# Editing a minibinder against a Rhizobium sullae LysR-type protein

The target was the HTH lysR-type domain-containing protein from Rhizobium sullae, possibly a single domain of it.

Target sequence: MGDGSVDRFSSLQLFVRVVDHGSFTHVGRELGIGPPAANKQIAGLEAHVGTQFLSRTSRGLPPTNAGRELLAN

Starting binder sequence: SLNPRNALLFVEFLVRLLLIHLRRGEKDNAERARKAIVGDSQGAIDKIDDRVDYLEKAAKRLGADYSDEIRDLKDGKKEFIKLYKKYKNQ

Predicted structure:
Amino acid sequence: MGDGSVDRFSSLQLFVRVVDHGSFTHVGRELGIGPPAANKQIAGLEAHVGTQFLSRTSRGLPPTNAGRELLAN
Amino acid sequence: SLNPRNALLFVEFLVRLLLIHLRRGEKDNAERARKAIVGDSQGAIDKIDDRVDYLEKAAKRLGADYSDEIRDLKDGKKEFIKLYKKYKNQ
Repeated sequence: MGDGSVDRFSSLQLFVRVVDHGSFTHVGRELGIGPPAANKQIAGLEAHVGTQFLSRTSRGLPPTNAGRELLAN
Repeated sequence: SLNPRNALLFVEFLVRLLLIHLRRGEKDNAERARKAIVGDSQGAIDKIDDRVDYLEKAAKRLGADYSDEIRDLKDGKKEFIKLYKKYKNQ
């Protein structure tokens, strides 16, 4: 269920939740999505729109500048 | 399956992304956003057409009344047509 195809709006909502929690693990527990599936879904969104929204660092998942501007609204 | 309201909210987010990239002078990213607006709008139109066709055939086969859903789908289609036309040639 959580690792299958999802619509693009759901992927955007997932991005917002991951930024709010700062980790795929917390979102996975809340939404029932494993961390690899959550990352794949957001990466698919980024590839589709041609813009990266998350920086994937060893210290966490801070949003990029584009990601921050999207969240401001 | 298709949710026209959620699809429209997503295309509206793409419009916002386009405007961000244009304001920042990021022409390649703006072009990618514009193409996504056009592609996703056309995809939504196609899926709405398929769903309306399915419901019309199901209504005849089952004697069911899907007129409210068909009307809502056609109303949503008009919004995607406007977005497609606005951004296709930019």

All structures and binding effects described here were computed, and none was measured.

## The middle of the binder's first helix

Step 1 made the binder edits Leu9→Arg and Phe13→Tyr. Leu9 had rested on target Phe9, and Phe13 on target Leu12, Phe53 and Leu70. The pair was predicted to impair binding, and the variant could not be placed reliably on the target. Added polarity against these hydrophobic residues may have been the cost. The starting design remained the baseline, the best design so far, which changed only when a step improved on it.

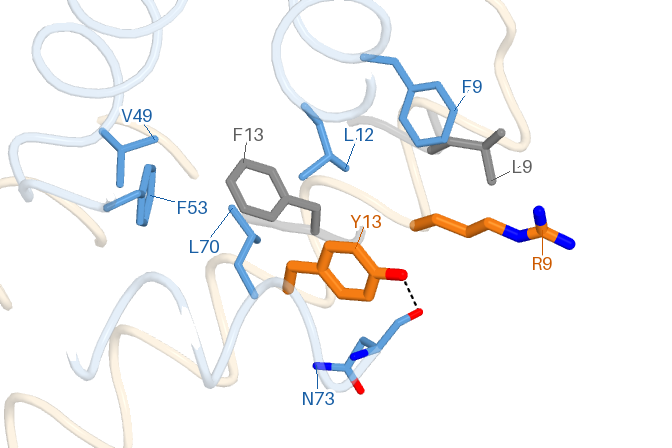
Binder edits Phe13→Tyr and Leu9→Arg, with old side chains in gray, new ones in orange and target residues, including Phe9, Leu12, Phe53 and Leu70, in blue. Here and below, any dashes link polar atoms that lie close in one sampled model; the discussion ignores those that don't recur across predictions.

Step 2 combined Phe13→Arg, at that same hydrophobic patch, with Ile20→Leu, where isoleucine had touched target Glu69 and Leu70. This was predicted to improve binding greatly, and both edits entered the baseline. Arg13 lay against target Leu12 and hydrogen-bonded to target Asn73 and the Leu70 backbone, while Leu20 stayed on target Glu69. Binder Arg16 gained a hydrogen bond to the target's Ala72 backbone, and binder Leu17 exchanged target Val49, Thr51 and Leu70 for Ala66. Arginine plausibly suited the site by pairing a nonpolar stem with a tip that donates hydrogen bonds, although the edits were not separated.

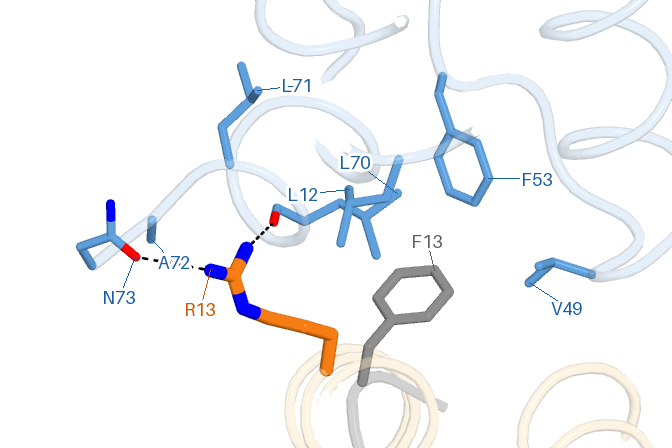
Binder Phe13→Arg beside target Leu12, Phe53, Leu70 and Asn73.

In step 3, Leu9→Met changed the neighbor of target Phe9, and Phe10→Gln replaced a ring seated among target Arg8, Phe9, Leu12, Leu45 and His48. Binding was predicted to be severely impaired, and no dependable complex emerged. Glutamine was probably a poor substitute for so broad a nonpolar surface, though methionine may have contributed.

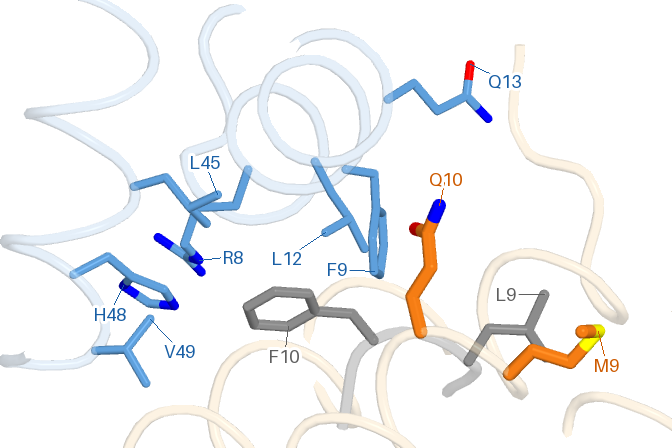
Binder Phe10→Gln and Leu9→Met with target Arg8, Phe9, Leu12, Leu45 and His48.

Step 4 brought Leu14→Val, at a contact with target Val49, and Asn29→Gln, at a second-helix position that grazed target Gly50 and Thr51. The edits were predicted to improve binding, and both were carried forward. Each new side chain kept its predecessor's partners, while binder Arg16 gained a salt bridge to target Glu69. The smaller valine may have let the helix settle differently, but the local contacts did not explain the gain.

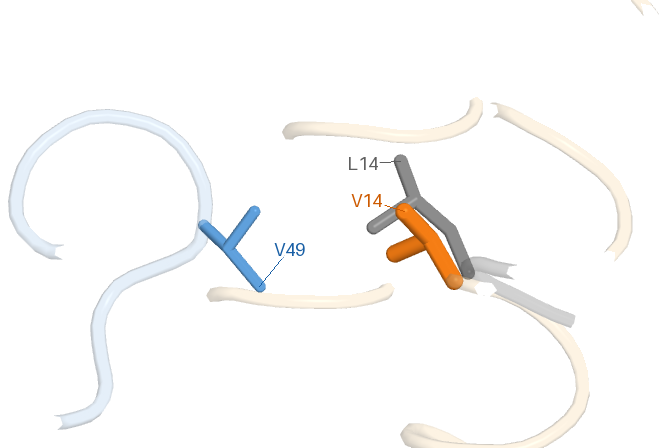
Binder Leu14→Val next to target Val49.

## The second helix and the rim of the interface

Step 5 joined Phe10→Arg, Gln29→Lys and Asp40→Leu. In the baseline, Phe10 sat among target Arg8, Leu12, Leu45 and His48, Gln29 skimmed target Gly50 and Thr51, and Asp40 hydrogen-bonded to target His48. Together the edits were predicted to impair binding sharply, leaving the binder's position uncertain. Likely liabilities were a positive charge near target Arg8 and a leucine side chain unable to hydrogen-bond to the histidine.

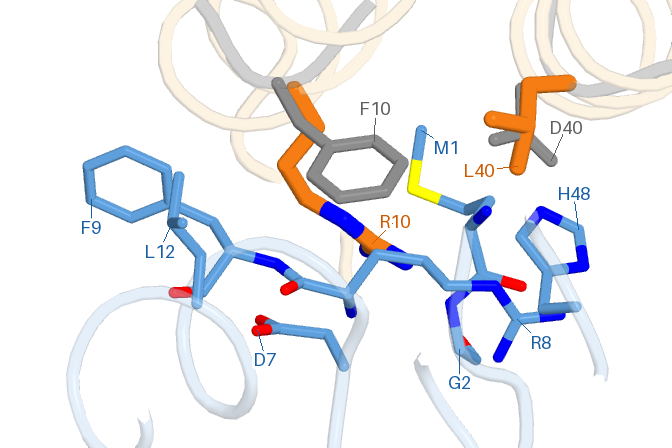
Binder Phe10→Arg and Asp40→Leu, laid onto the earlier design's pose, near target Arg8, Phe9, Leu12 and His48.

Asn6→Pro and Arg32→Ser made up step 6. Asn6 had leaned on target Phe9, and Arg32 had lain against target Gly50, hydrogen-bonding to its backbone. Predicted binding was essentially unchanged, so neither edit was kept. Pro6 and Ser32 touched the same partners, but the hydrogen bond disappeared. That bond was perhaps worth little, as is common where water competes, or proline may have offset its loss.

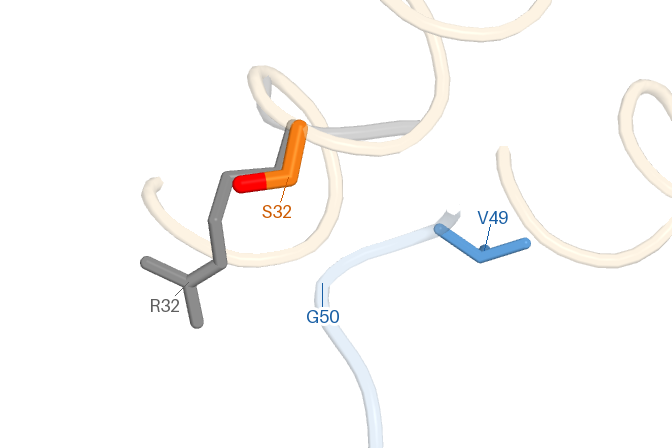
Binder Arg32→Ser beside target Val49 and Gly50.

Step 7 paired Asn6→Glu, against target Phe9, with Lys47→Leu, against target Met1. It was predicted to impair binding. Both new residues retained those partners, so the contacts offered no clear cause. A carboxylate beside an aromatic ring was one possible drawback.

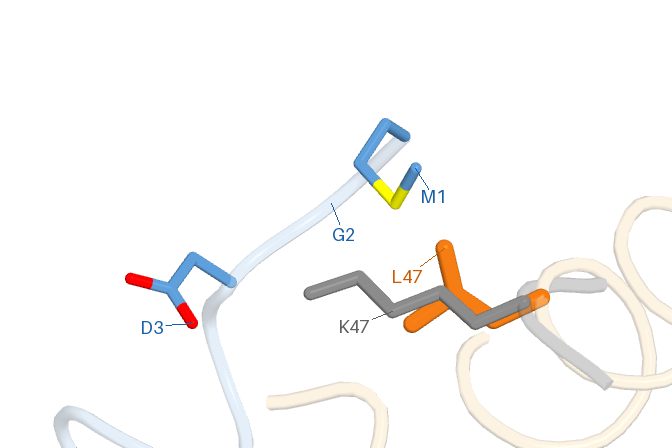
Binder Lys47→Leu near target Met1, Gly2 and Asp3.

Step 8 introduced Arg23→Ala, Arg24→Tyr and Arg32→Tyr. By then Arg23 and Arg24 only brushed target Glu69 and Asn65, respectively, while Arg32 bonded to the target's Gly50 backbone. The prediction was for much impaired binding, with no trustworthy arrangement of the two chains. Removing so much positive charge may have weakened attraction to the region around target Glu69, or the bulky rings may have fitted badly.

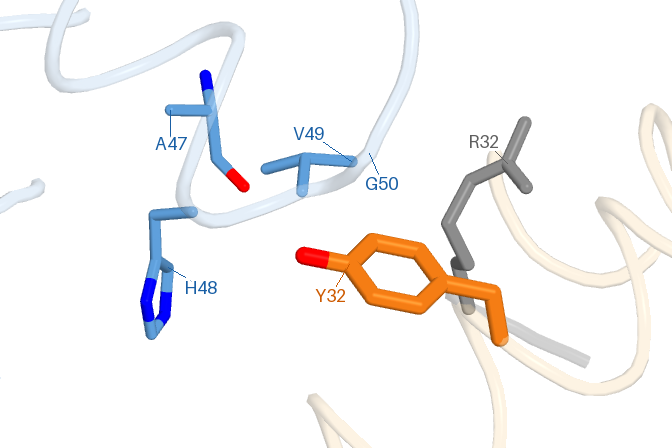
Binder Arg32→Tyr, superimposed on the earlier design's pose, with target His48, Val49 and Gly50.

## The target's C-terminal end and the pocket by Leu12

In step 9, Asn6→Arg altered the contact with target Phe9, and Arg13→Ile removed the side chain bonded to the target's Leu70 backbone. These edits were predicted to impair binding strongly. Arg6 still met target Phe9, but Ile13 touched only target Leu12, and binder Arg16 lost its salt bridge and backbone hydrogen bond with target Glu69. This suggested that binder Arg13 and Arg16 worked as a connected polar unit.

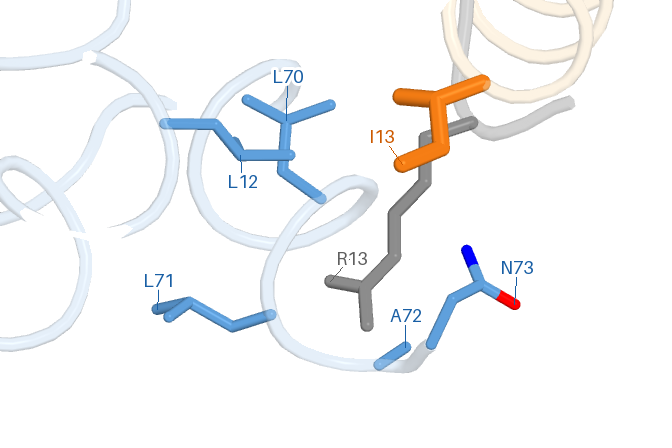
Binder Arg13→Ile among target Leu12, Leu70, Leu71 and Asn73.

Step 10 applied Arg13→Phe and Leu20→Gly to residues that had engaged the target's Leu70 backbone and Glu69, respectively. A large impairment of binding was predicted. Phe13 recovered its original packing against target Leu12, Phe53 and Leu70, but Gly20 made no lasting contact, and binder Arg16 lost its bonds to target Glu69 and Ala72. The added hydrophobic contact apparently could not replace the polar network, and glycine may also have loosened the helix.

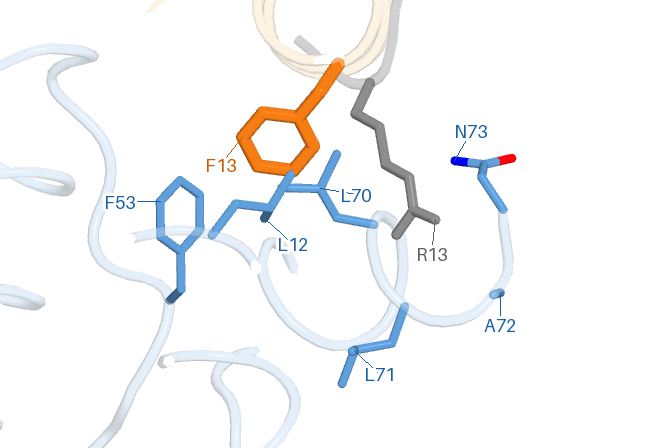
Binder Arg13→Phe with target Leu12, Phe53 and Leu70.

Step 11 comprised Phe10→Asp, in the pocket lined by target Arg8, Leu12, Leu45 and His48, plus Arg23→Lys and Arg24→Leu, at glancing contacts with target Glu69 and Asn65. It was predicted to impair binding heavily, and no reliable bound structure was obtained. Burying a carboxylate among leucines would be costly even with target Arg8 nearby, which made Asp10 the likeliest cause.

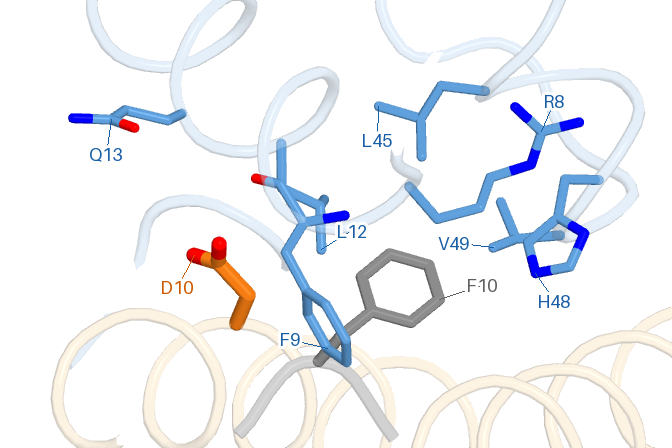
Binder Phe10→Asp amid target Arg8, Leu12, Leu45 and His48.

For step 12, Ala7→Met enlarged a residue with no stable target partner, and Leu20→Ile reshaped the one resting on target Glu69. The combination was predicted to impair binding. Met7 found no partner either, and Ile20 stayed on target Glu69, so the contacts left the result unexplained. Isoleucine's β-branch, which suits a helix less well than leucine's shape, may have mattered.

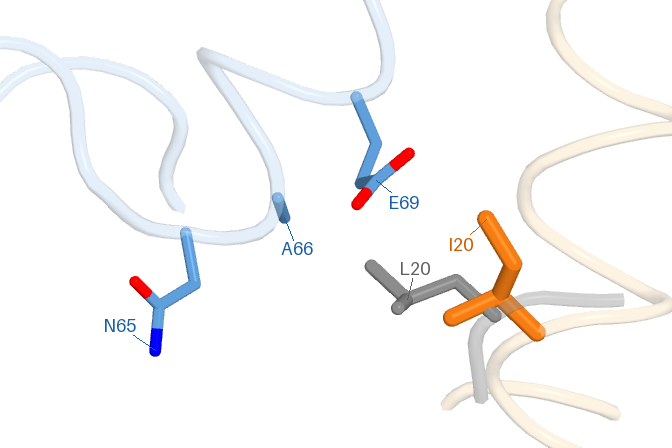
Binder Leu20→Ile beside target Asn65, Ala66 and Glu69.

Step 13 made Phe10→Leu, in the pocket between target Arg8, Leu12, Leu45 and His48, and Lys47→Gln, beside target Met1. Binding was predicted to be greatly impaired. Leu10 reached target Arg8 and Leu12 but no longer Leu45 or His48, and Gln47 let go of target Met1. Hydrophobicity alone seemed insufficient at position 10, where spanning the pocket probably took the length of the ring.

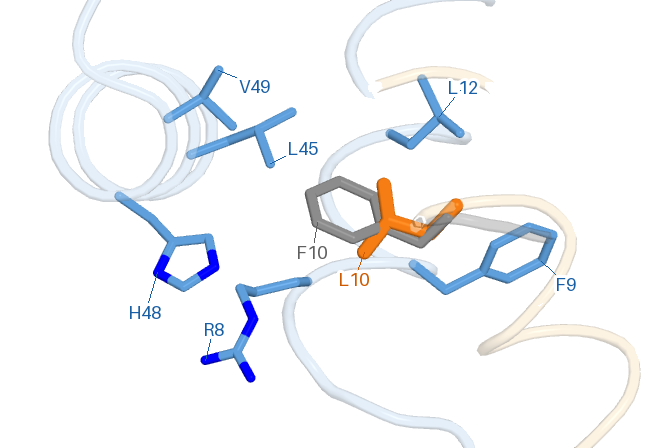
Binder Phe10→Leu with target Arg8, Leu12, Leu45 and His48.

Step 14 coupled Asn6→Met, next to target Phe9, with Arg16→His. Arg16 had formed a salt bridge with target Glu69 and hydrogen bonds to the target backbone at Glu69 and Ala72. The edits were predicted to impair binding markedly. Met6 preserved the contact with target Phe9, whereas His16 scarcely reached target Glu69. Histidine, shorter and mostly uncharged, presumably could not engage the carboxylate and the backbone as arginine had.

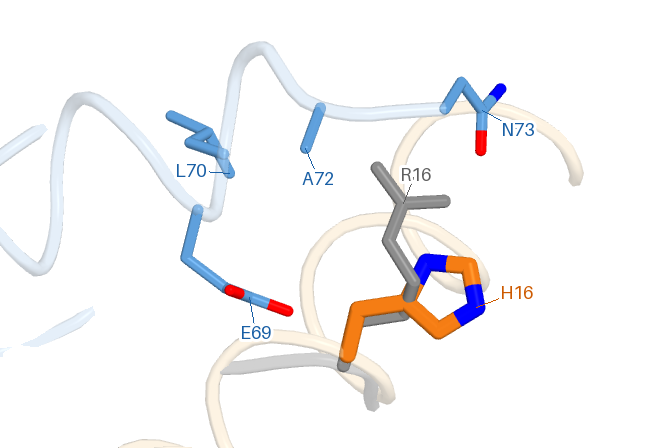
Binder Arg16→His near target Glu69, Ala72 and Asn73.

In step 15, Asn6→Asp and Arg13→Tyr replaced the residues touching target Phe9 and bonding to the target's Leu70 backbone. Severely impaired binding was the prediction. Asp6 remained on target Phe9, and Tyr13 lay against target Leu12, Leu70 and Asn73 without a hydrogen bond. Binder Arg16 and Arg32 also lost their bonds to the target backbone at Glu69 and Gly50. Like isoleucine and phenylalanine, tyrosine appeared to supply packing where hydrogen bonding counted for more.

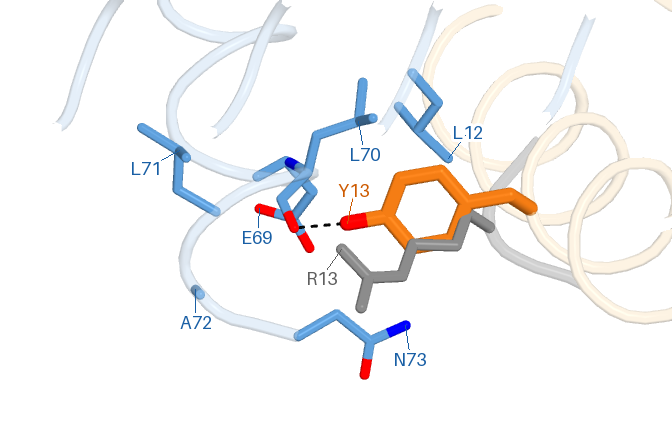
Binder Arg13→Tyr beside target Leu12, Leu70 and Asn73.

## Along the length of the first helix

Step 16 combined Leu9→Gly, at the contact with target Phe9, and Phe10→Asp, in the pocket around target Leu12 and Leu45. It was predicted to impair binding drastically, and the binder found no well-defined placement. Stripping adjacent hydrophobic side chains probably removed the anchor at this end of the helix.

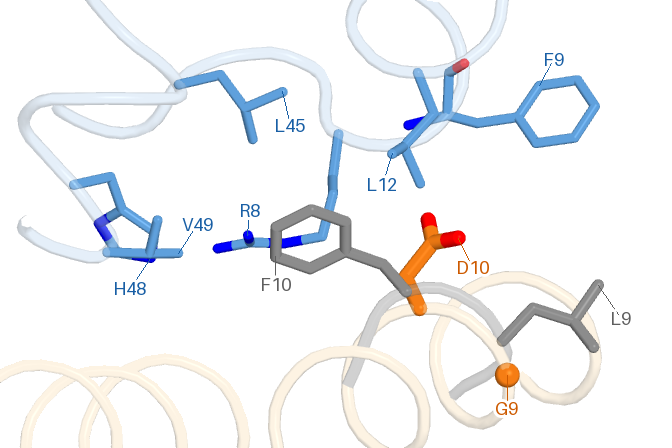
Binder Phe10→Asp and Leu9→Gly with target Arg8, Phe9, Leu12 and Leu45.

Step 17 brought together Ala7→Tyr, Leu9→Arg and Leu20→Ser. Ala7 had lacked a consistent partner, while the leucines had rested on target Phe9 and Glu69. The set was predicted to impair binding greatly. Tyr7 reached target Arg8, but Arg9 hardly met target Phe9. Ser20 still touched target Glu69, although binder Arg16 lost its bonds to that glutamate. The new aromatic contact seemingly did not make up for putting polar residues in place of the leucines.

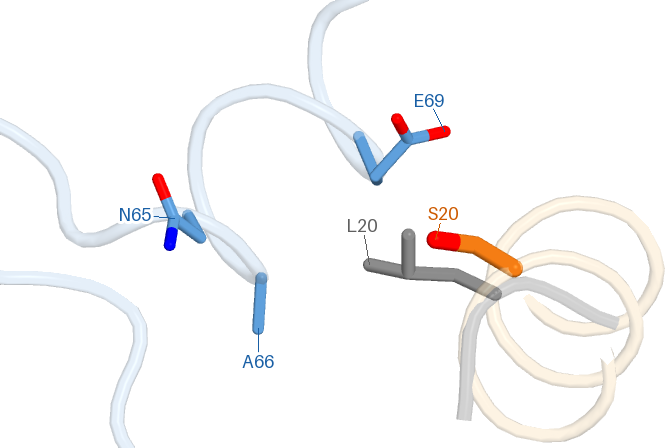
Binder Leu20→Ser next to target Asn65, Ala66 and Glu69.

Arg13→Ile, His21→Leu and Asp40→Leu formed step 18. The old residues had, in turn, bonded to the target's Leu70 backbone, touched target Thr51 and hydrogen-bonded to target His48. Binding was predicted to be strongly impaired, with the complex too uncertain for contacts to be read. None of the new side chains could form hydrogen bonds, which may have deprived the binder of interactions that set its orientation.

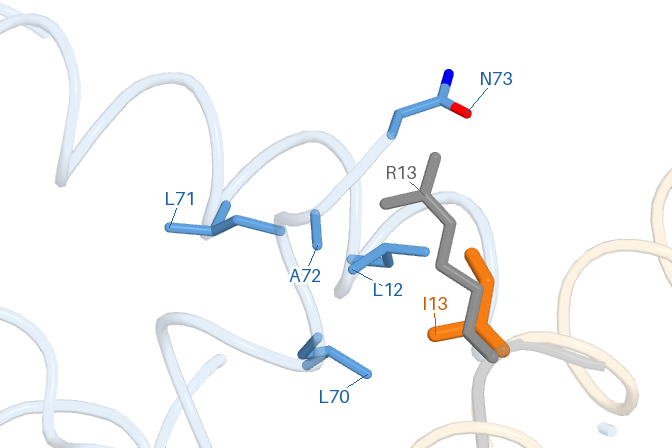
Binder Arg13→Ile, overlaid on the earlier design's pose, with target Leu12, Leu70 and Asn73.

Step 19 made Asn6→Pro, Leu19→Pro and Arg32→Ser. Asn6 had touched target Phe9, Leu19 had no persistent target contact, and Arg32 had bonded to the target's Gly50 backbone. The edits were predicted to improve binding, and all were kept. Pro6 stayed on target Phe9, Ser32 only skirted target Val49 and Gly50, and Pro19 remained without a partner. Elsewhere, binder Leu20 reached target Ala66, binder His21 hydrogen-bonded to target Thr51, and the backbones of binder Ala33 and target Val49 formed a hydrogen bond. Because the other two edits had been neutral together in step 6, the difference pointed to Leu19→Pro, at least in their company. Proline usually disturbs a helix, and here it may have bent this one into a closer fit.

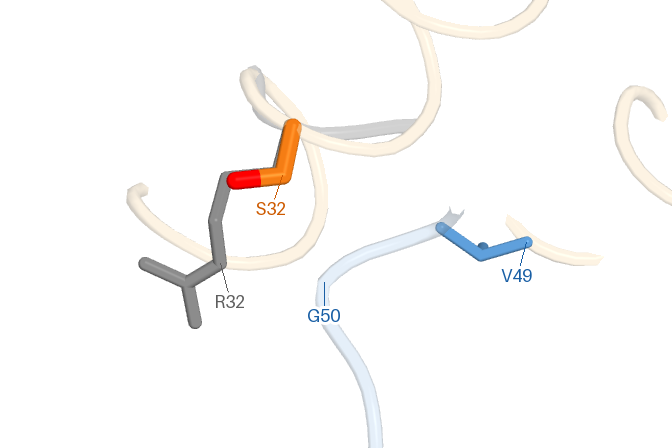
Binder Arg32→Ser alongside target Val49 and Gly50.

## The interface as a whole

The best design overall came from step 19 and carried Asn6→Pro, Phe13→Arg, Leu14→Val, Leu19→Pro, Ile20→Leu, Asn29→Gln and Arg32→Ser. Together these were predicted to improve binding greatly over the start, with a confidently modelled interface.

Final binder sequence: SLNPRPALLFVERVVRLLPLHLRRGEKDQAESARKAIVGDSQGAIDKIDDRVDYLEKAAKRLGADYSDEIRDLKDGKKEFIKLYKKYKNQ

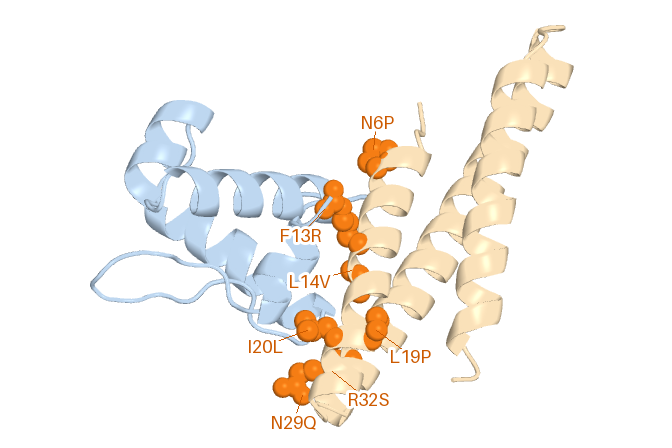
The whole final complex, with the target in pale blue, the binder in pale orange and side chains that differ from the start as orange spheres.

The predictions favored a hydrophobic anchor beside a polar network, though most edits came in groups and individual roles were therefore inferred. The anchor was phenylalanine at binder position 10, spanning target Arg8, Phe9, Leu12, Leu45 and His48, with binder Leu9 on target Phe9. The network called for long, positive hydrogen-bond donors: binder Arg13 for the target backbone at Leu70 and Leu71, and binder Arg16 for target Glu69 and Ala72.

Around these, the favored design placed aliphatic side chains at binder positions 14, 17 and 20, covering target Val49, Phe53, Ala66 and Glu69. Binder His21 and Asp40 supplied hydrogen bonds to target Thr51 and His48, and proline at binder position 19 appeared to help indirectly.

The predictions disfavored designs with a smaller, polar or charged residue at binder position 10, a nonpolar or aromatic replacement for Arg13, histidine at 16, or glycine or serine at 20. They also went against every variant that gave up binder Leu9 or Asp40, or Arg23 and Arg24 together.